Engineer: The target is ribosome-binding factor A from Acidobacteriota: MEQRALKHHRERLGEAIREEIGAILEGELGDPRIGLVTVSEVMIASNGKSAIVLVAVAGEEQEAVDTLEGLAAATGYIRHEVAARLGLRVAPELLFRLDQTERYGGRVEELLKRVNKRKKSSR

The starting minibinder is: GDEELREVFAEFAREHPEEARPMIDFARFLYEELYFLYGEEKREEYLLYKRVAEAMEKALEEMEQ

Backbone model:
């Protein structure tokens, strides 16, 4: 089995889903909890059954929380529209998550450097 | 060995609990969600995030008693 070909297919599908969700978010949802949001990336699980939708939300933490709640409530509608627009028999389940990679990834990396320093000193 | 990792992240969580809580949520997101999505390609990275989250969570739980 060619794992590279399957990964490339999931990446292409993820890009297509990102574009369709972006269009839906621009004016097709009426939930007032949903603030100013942009889709950063869509990553489809290796089994193809679910996808993580990373979003950037303008504002403070409360706006992000409210937006994610509104998106979760709209998940069925969004999934149905994505399937219809892309001609999919079954769209992956959509899991909306806040894109926090820059904010917290750097801190984790910094602390991991301390771990590596202690390992070298201990040995 | 996990000893150094647990020490560093537990110390951080005890000294900066307000910062550690959202980092625990971020680390759980990575290992519970993205590990599932990326599979073997990033398995070591996601298992690392699992250990990071567990170390910080345990430290916070011990503080709250």
């Amino acid at each position: 089995m060619e794992q590279r070909a399957l990964k490339h297919h999931r990446e292409r599908l993820g890009e297509a889903i990102r574009e369709e969700i972006g269009a839906i978010l621009e004016g097709e949802l009426g939930d007032p909890r949903i603030g100013l949001v942009t889709v950063s990336e869509v990553m489809i699980a290796s089994n193809g059954k679910s996808a993580i939708v990373l979003v950037a939300v303008a504002g403070e933490e409360q706006e992000a929380v409210d937006t994610l709640e509104g998106l979760a409530a709209a998940t069925g509608y969004i999934r149905h529209e994505v399937a219809a627009r892309l001609g999919l028999r079954v769209a992956p389940e959509l899991l909306f998550r806040l894109d926090q990679t820059e904010r917290y990834g750097g801190r984790v990396e910094e602390l991991l450097k301390r771990v590596n320093k202690r390992k070298k000193s201990s040995r | 060995g996990d000893e150094e990792l647990r020490e560093v992240f537990a110390e951080f969580a005890r000294e900066h609990p307000e910062e550690a809580r959202p980092m625990i949520d971020f680390a759980r997101f990575l290992y519970e969600e993205l590990y599932f999505l990326y599979g073997e390609e990033k398995r070591e990275e996601y298992l690392l995030y699992k250990r990071v989250a567990e170390a910080m969570e345990k430290a916070l739980e011990e503080m709250e008693q």

Analyst: Every structure and binding outcome here is predicted by computation, and none is measured.

Engineer: Round 1 swaps L34→T in the binder's second helix, where leucine rests against the target's M43. What happens?

Analyst: The calculation strongly disfavors it, and no reliable bound arrangement emerges. Threonine's polar, branched side chain may fit poorly here. The start remains the running best.

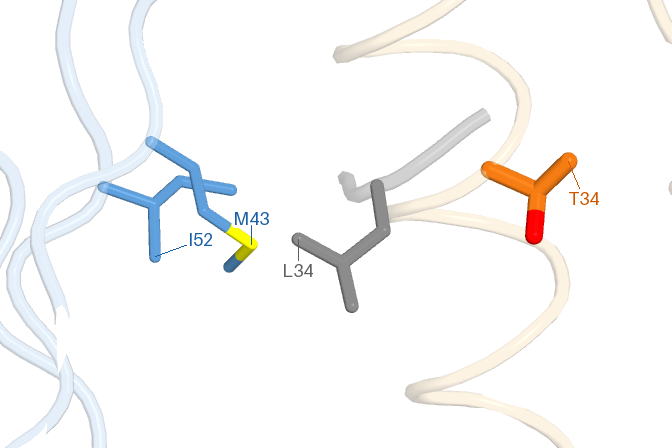
L34→T beside M43 and I52, with the old side chain gray, the new one orange and target residues blue. Each close-up shows one of several predicted models, with close polar atoms joined by dashes; the text follows the consensus of the predictions, so the two can differ.

Engineer: And L34→G, removing that side chain altogether?

Analyst: Predicted binding is about unchanged, so the swap isn't kept. Glycine loses the target's M43, as does binder Y38, while binder F36 reaches the target's I44. Leucine seems dispensable, suggesting a problem with threonine itself.

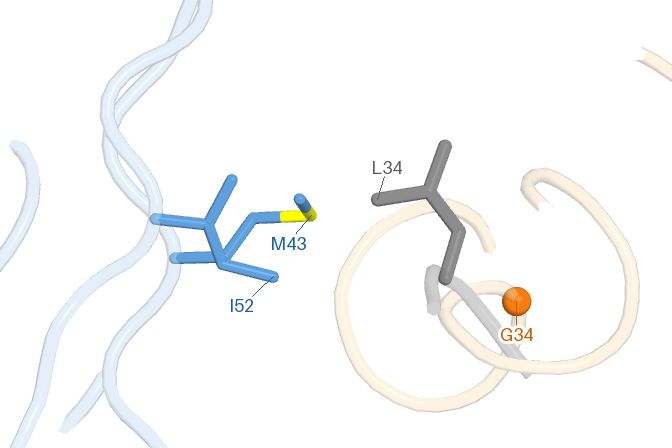
L34→G with the target's M43 and I52.

Engineer: Round 3 is E4→W/E7→F/E11→R/E41→L. In the first helix, E4 touches the target's K119, and E7 and E11 pair with its R118. Loop residue E41 pairs with its K7.

Analyst: A large predicted loss, with no trustworthy placement. Stripping acids from opposite basic target residues probably hurts, as might setting arginine against arginine, but no swap is isolated.

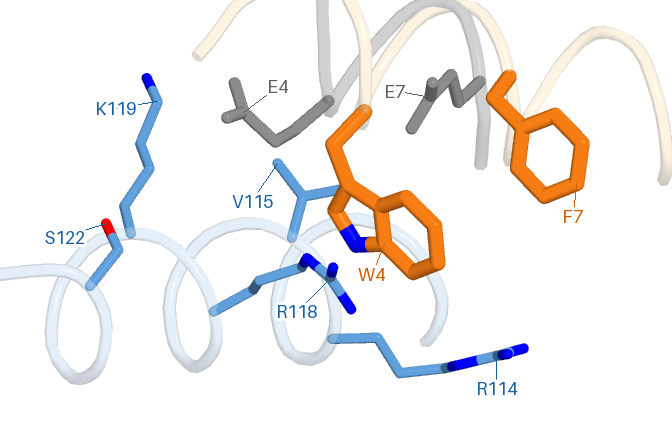
E4→W/E7→F near the target's R114, V115, R118, K119 and S122.

Engineer: What about E19→D? That second-helix glutamate forms a salt bridge with the target's R107.

Analyst: Predicted binding is reduced, and the complex becomes uncertain. Aspartate keeps the charge, but its shorter side chain may hold it awkwardly near the backbone.

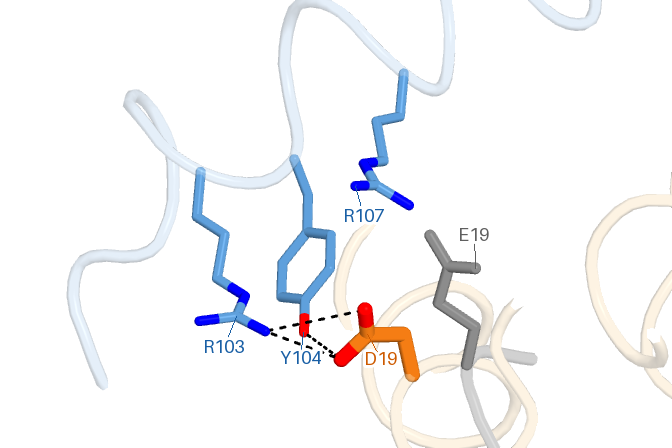
E19→D with the target's R103, Y104 and R107.

Engineer: Round 5 is F26→Y/A27→V/L37→V/Y46→R. F26 lies against the target's Q100, T101, Y104 and G105, and L37 against its A45 and I52. The other two make no lasting contact.

Analyst: A predicted gain, and the new running best. Y26 keeps those partners and adds the target's V108, which V27 grazes. V37 shifts to the target's M43, binder F36 meets its I52, and R46 stays clear. Better nonpolar packing may explain it, though the credit is shared.

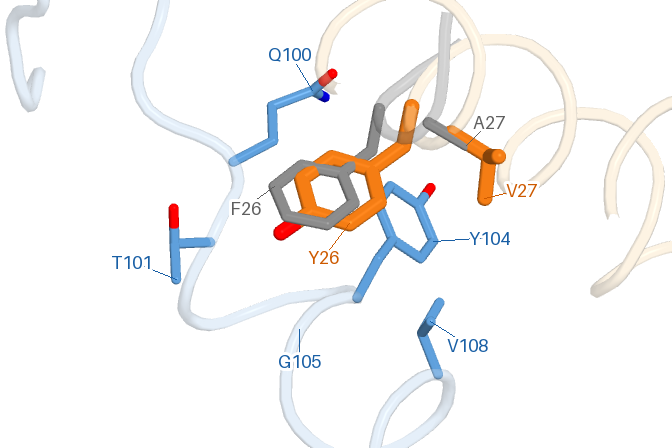
F26→Y/A27→V with the target's Q100, T101, Y104, G105 and V108.

Engineer: Next is Y38→V. That second-helix tyrosine now leans on the target's K7.

Analyst: The calculation is essentially indifferent, so tyrosine stays. Valine loses the contact, but binder E41 pairs with that lysine, perhaps compensating.

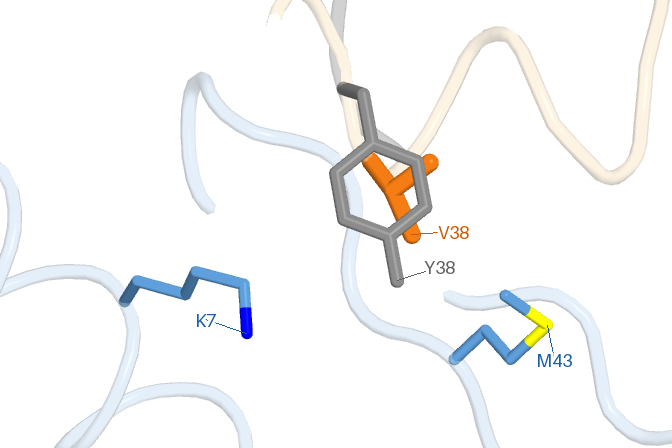
Y38→V with the target's K7 and M43.

Engineer: How does E19→I fare, replacing the salt-bridge partner of the target's R107?

Analyst: There is little predicted change, and it isn't kept. Isoleucine nestles against the target's Y104 and R107. Nonpolar contact can apparently substitute for the charge pair, so a lost bridge alone wouldn't explain aspartate's result.

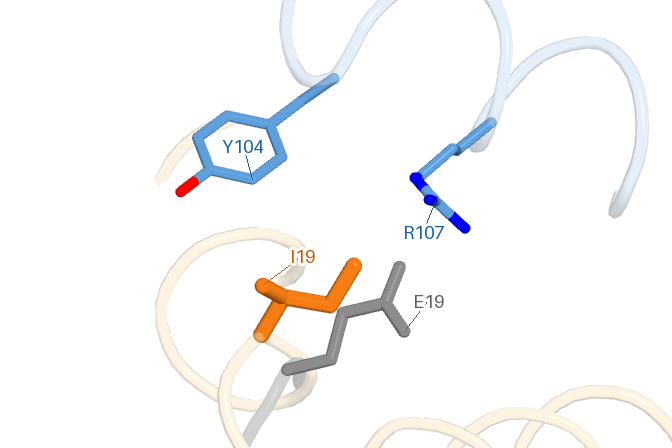
E19→I with the target's Y104 and R107.

Engineer: Round 8 is E33→A/L48→A/M56→F. E33 touches the target's M43 and sits near the target's E41. In the third helix, L48 contacts the target's L112, while M56 has no regular partner.

Analyst: Predicted binding is improved, and all three carry forward. A33 keeps M43 without the like-charge pairing. A48 lets go, but binder V52 takes up the target's L112 and F56 reaches its L111, as binder F9 loses both. Relieved repulsion and repacking are both plausible causes.

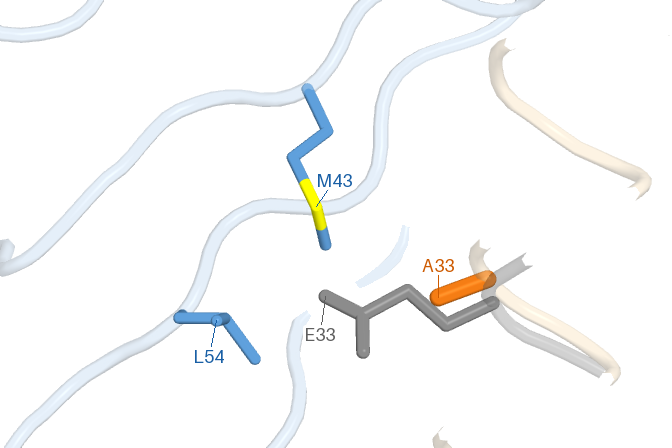
E33→A with the target's M43 and L54.

Engineer: Then comes E7→Q/V8→I/P22→L/V52→A. On the target, E7 pairs with R118, V8 sits among L111, R114, V115 and R118, P22 touches Y104, and V52 touches L112.

Analyst: Predicted binding falls sharply. I8 and L22 keep their partners, but Q7 and A52 only brush theirs, and binder F56 leaves the target's L111. The missing salt bridge and thinner packing could both matter.

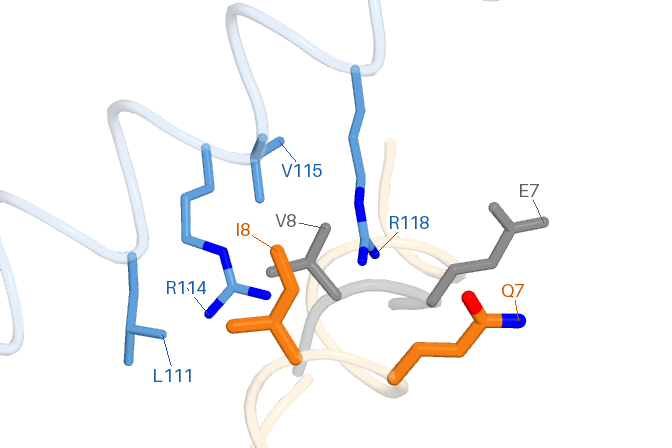
V8→I/E7→Q with the target's L111, R114, V115 and R118.

Engineer: Round 10 is Y26→F/V37→A/A48→L/F56→M. Y26 covers the target's patch from Q100 to V108, V37 touches its M43 and F56 its L111. A48 touches nothing consistently.

Analyst: This set is heavily disfavored by the calculation. F26 retains the same partners, but A37 loses M43, M56 loses L111, and L48 finds nothing. Binder V52 also leaves the target's L112. The contacts implicate lost hydrophobic packing more than the missing hydroxyl.

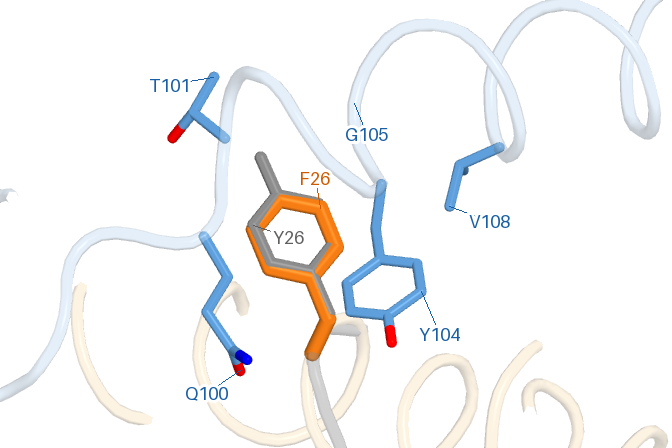
Y26→F with the target's Q100, T101, Y104, G105 and V108.

Engineer: What of F36→Y? This second-helix ring sits among the target's I44, A45, S50, A51 and I52, and its backbone hydrogen-bonds to the target's S46.

Analyst: That one hydroxyl brings a large predicted loss. Tyrosine touches only the target's I52 and L95, and the backbone bond disappears. The pocket probably cannot accommodate a longer ring with a polar tip.

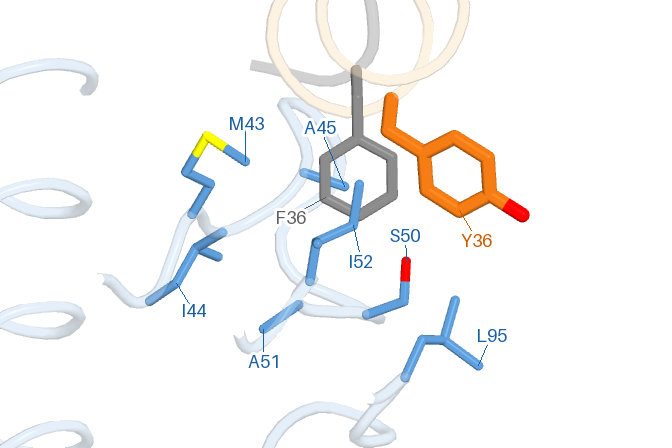
F36→Y with the target's M43, I44, A45, S50, A51, I52 and L95.

Engineer: Round 12 is R6→E/H16→N/D25→E/K58→E. Loop residue H16 grazes the target's R107, and the others have no steady partner.

Analyst: The calculation favors it, making this the running best. No new side chain holds the target, though binder F9 regains the target's L111, L112 and V115. Added negative charge may suit the basic target helix, but direct contacts don't explain the gain.

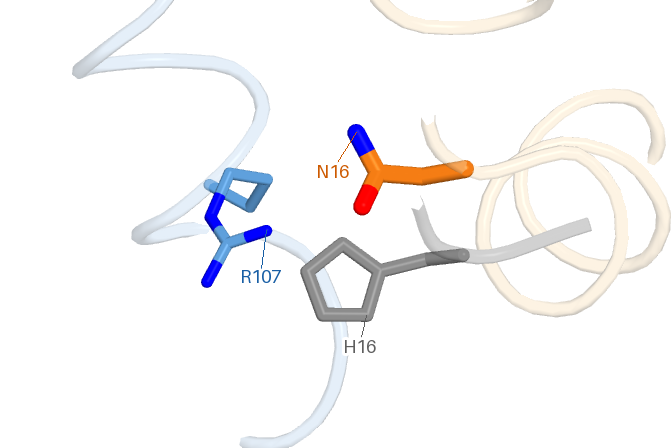
H16→N with the target's R107.

Engineer: Now D2→E/E4→D/M23→H/F29→L. On the target, D2 pairs with K119, and E4 touches R118 and K119 and hydrogen-bonds to S122. M23 meets Y104 and R107, while F29 spans M43, I52, L54 and R97.

Analyst: Predicted binding is greatly reduced. E2 loses its bridge, D4 scarcely reaches the target, and L29 keeps only R97. H23 retains its partners and adds the target's V108. Losing the broad ring over the target's strands is one likely cause among several.

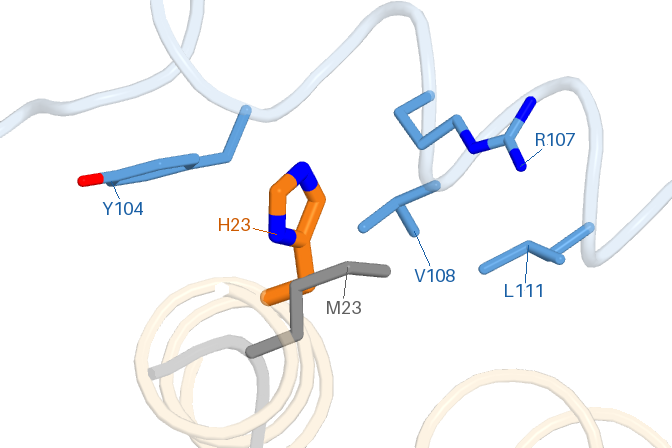
M23→H with the target's Y104, R107, V108 and L111.

Engineer: Round 14 is E19→I/E32→R/A33→L. E19 pairs with the target's R107, E32 skims its R97, and A33 touches its M43.

Analyst: It comes out as a predicted loss. I19 stays against R107, R32 has no partner, and L33 reaches the target's I52, which binder F29 loses. Since E19→I alone was neutral earlier, I suspect crowding by leucine or repulsion between the arginines.

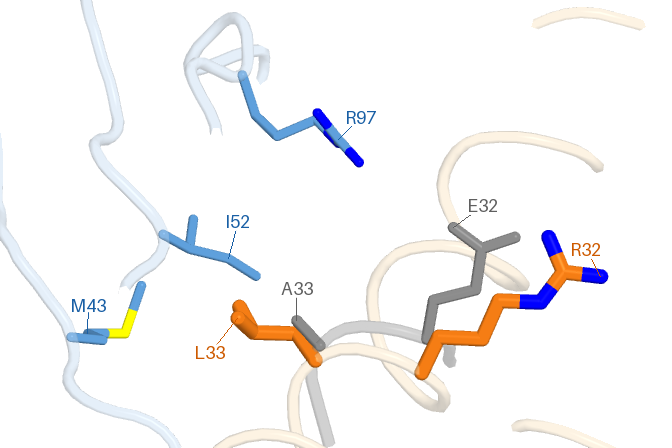
A33→L/E32→R with the target's M43, I52 and R97.

Engineer: How about V8→E/F29→E/F36→P/Y38→K? V8 rests on the target's helix around L111 and V115, F29 and F36 on its strands around I52, and Y38 on its K7.

Analyst: The predicted loss is severe, leaving no dependable model of the complex. Charges replace nonpolar contacts, proline can disrupt the helix, and lysine faces lysine. Any of these might be responsible.

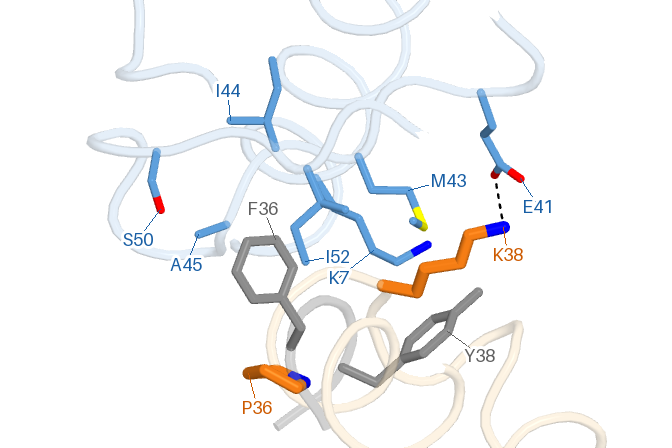
F36→P/Y38→K with the target's K7, E41, M43, I44, A45, S50 and I52.

Engineer: Round 16 is Y31→A, at a second-helix position with no lasting target contact.

Analyst: Predicted binding improves, and the swap joins the running best. Alanine doesn't engage the target either, so contacts offer no explanation. It may steady the helix or the binder's own packing.

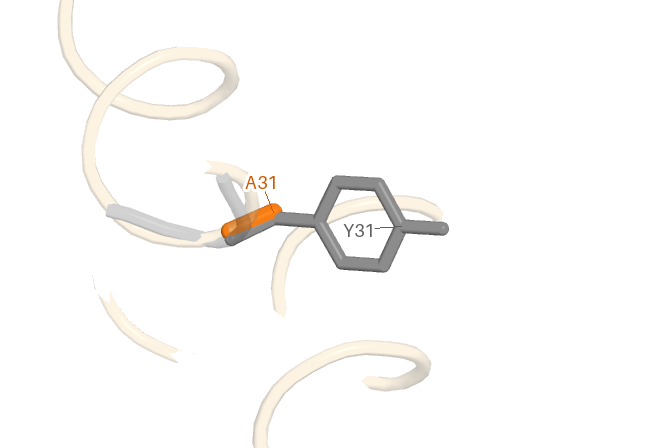
Y31→A, with no target residue near enough to draw.

Engineer: And E11→D/F12→L/Y38→W? On the target, E11 pairs with R118, F12 lies against R107 and L111, and Y38 touches K7.

Analyst: The calculation disfavors that by a wide margin. W38 keeps K7, but D11 loses its bridge and L12 hardly reaches L111. Binder F9 also leaves that leucine. The smaller side chains probably loosen the first helix's hold.

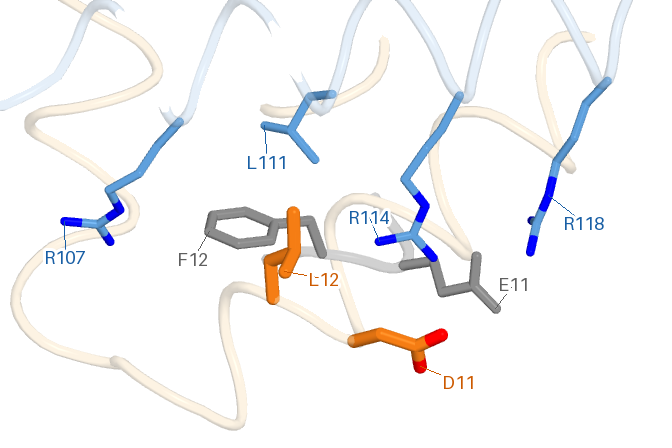
F12→L/E11→D with the target's R107, L111, R114 and R118.

Engineer: Round 18 is G1→N/E4→D/F36→K/E41→L. G1 and E41 lightly touch the target's K119 and Q3, respectively. E4 contacts its R118, K119 and S122, and F36 fills the pocket by its I52.

Analyst: A steep predicted loss, with no credible bound position. Lysine in a pocket that seems intolerant even of tyrosine is my main suspect, though the other swaps could contribute.

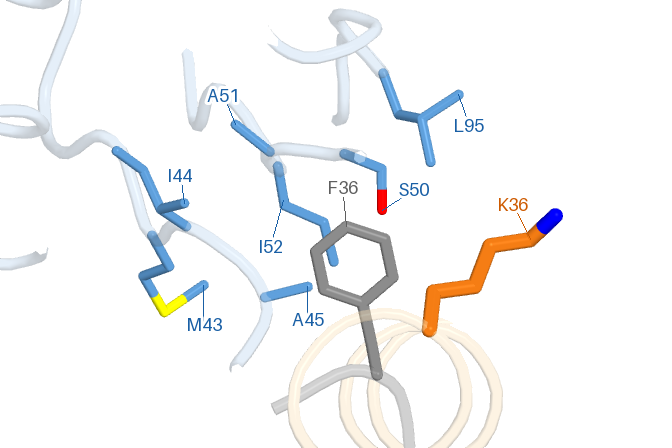
F36→K with the target's M43, I44, A45, S50, A51, I52 and L95.

Engineer: Which design is best overall?

Analyst: The one from round 16, which also carries the swaps of rounds 5, 8 and 12. Its predicted binding is far better than the start's, and its interface is modelled with confidence: GDEELEEVFAEFARENPEEARPMIEYVRFLAEALYFVYGEEKREERLAYKRVAEAFEEALEEMEQ

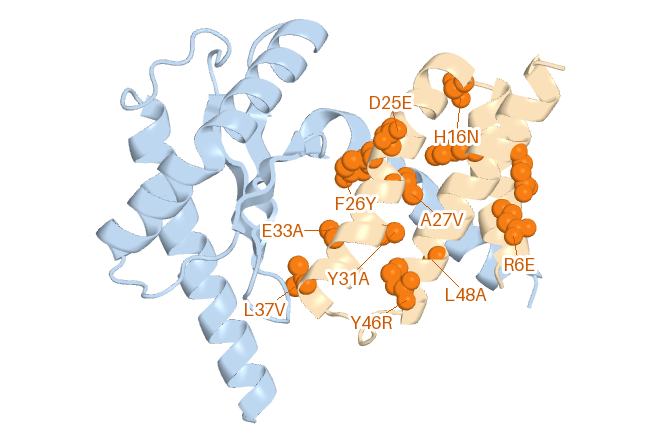
The final complex, with the target pale blue, the binder pale orange and side chains differing from the start as orange spheres.

Engineer: So what does this target want from a binder?

Analyst: The predictions favor nonpolar packing on two surfaces. Along the target's helix from Y104 to V115, the binder supplies V8, F9, F12, P22, M23 and an aromatic ring at 26. Over the target's strands, F29 covers I52 and L54, compact A33 and V37 meet M43, and F36 fills the pocket beside I44 and I52. Phenylalanine at 36 has the clearest single-swap support.

Around these, they favor binder glutamates at 4, 7 and 11, facing the target's R118 and K119, and at 32, facing its R97. Binder position 19 accepts glutamate or isoleucine, and alanine is preferred to tyrosine at 31.

On the binder, they disfavor tyrosine at 36, threonine at 34 and aspartate at 19. With less certainty, because those swaps came in groups, they also argue against shrinking the rings at 12 and 29, shortening the glutamates at 4 and 11, burying charges, or placing like charges face to face.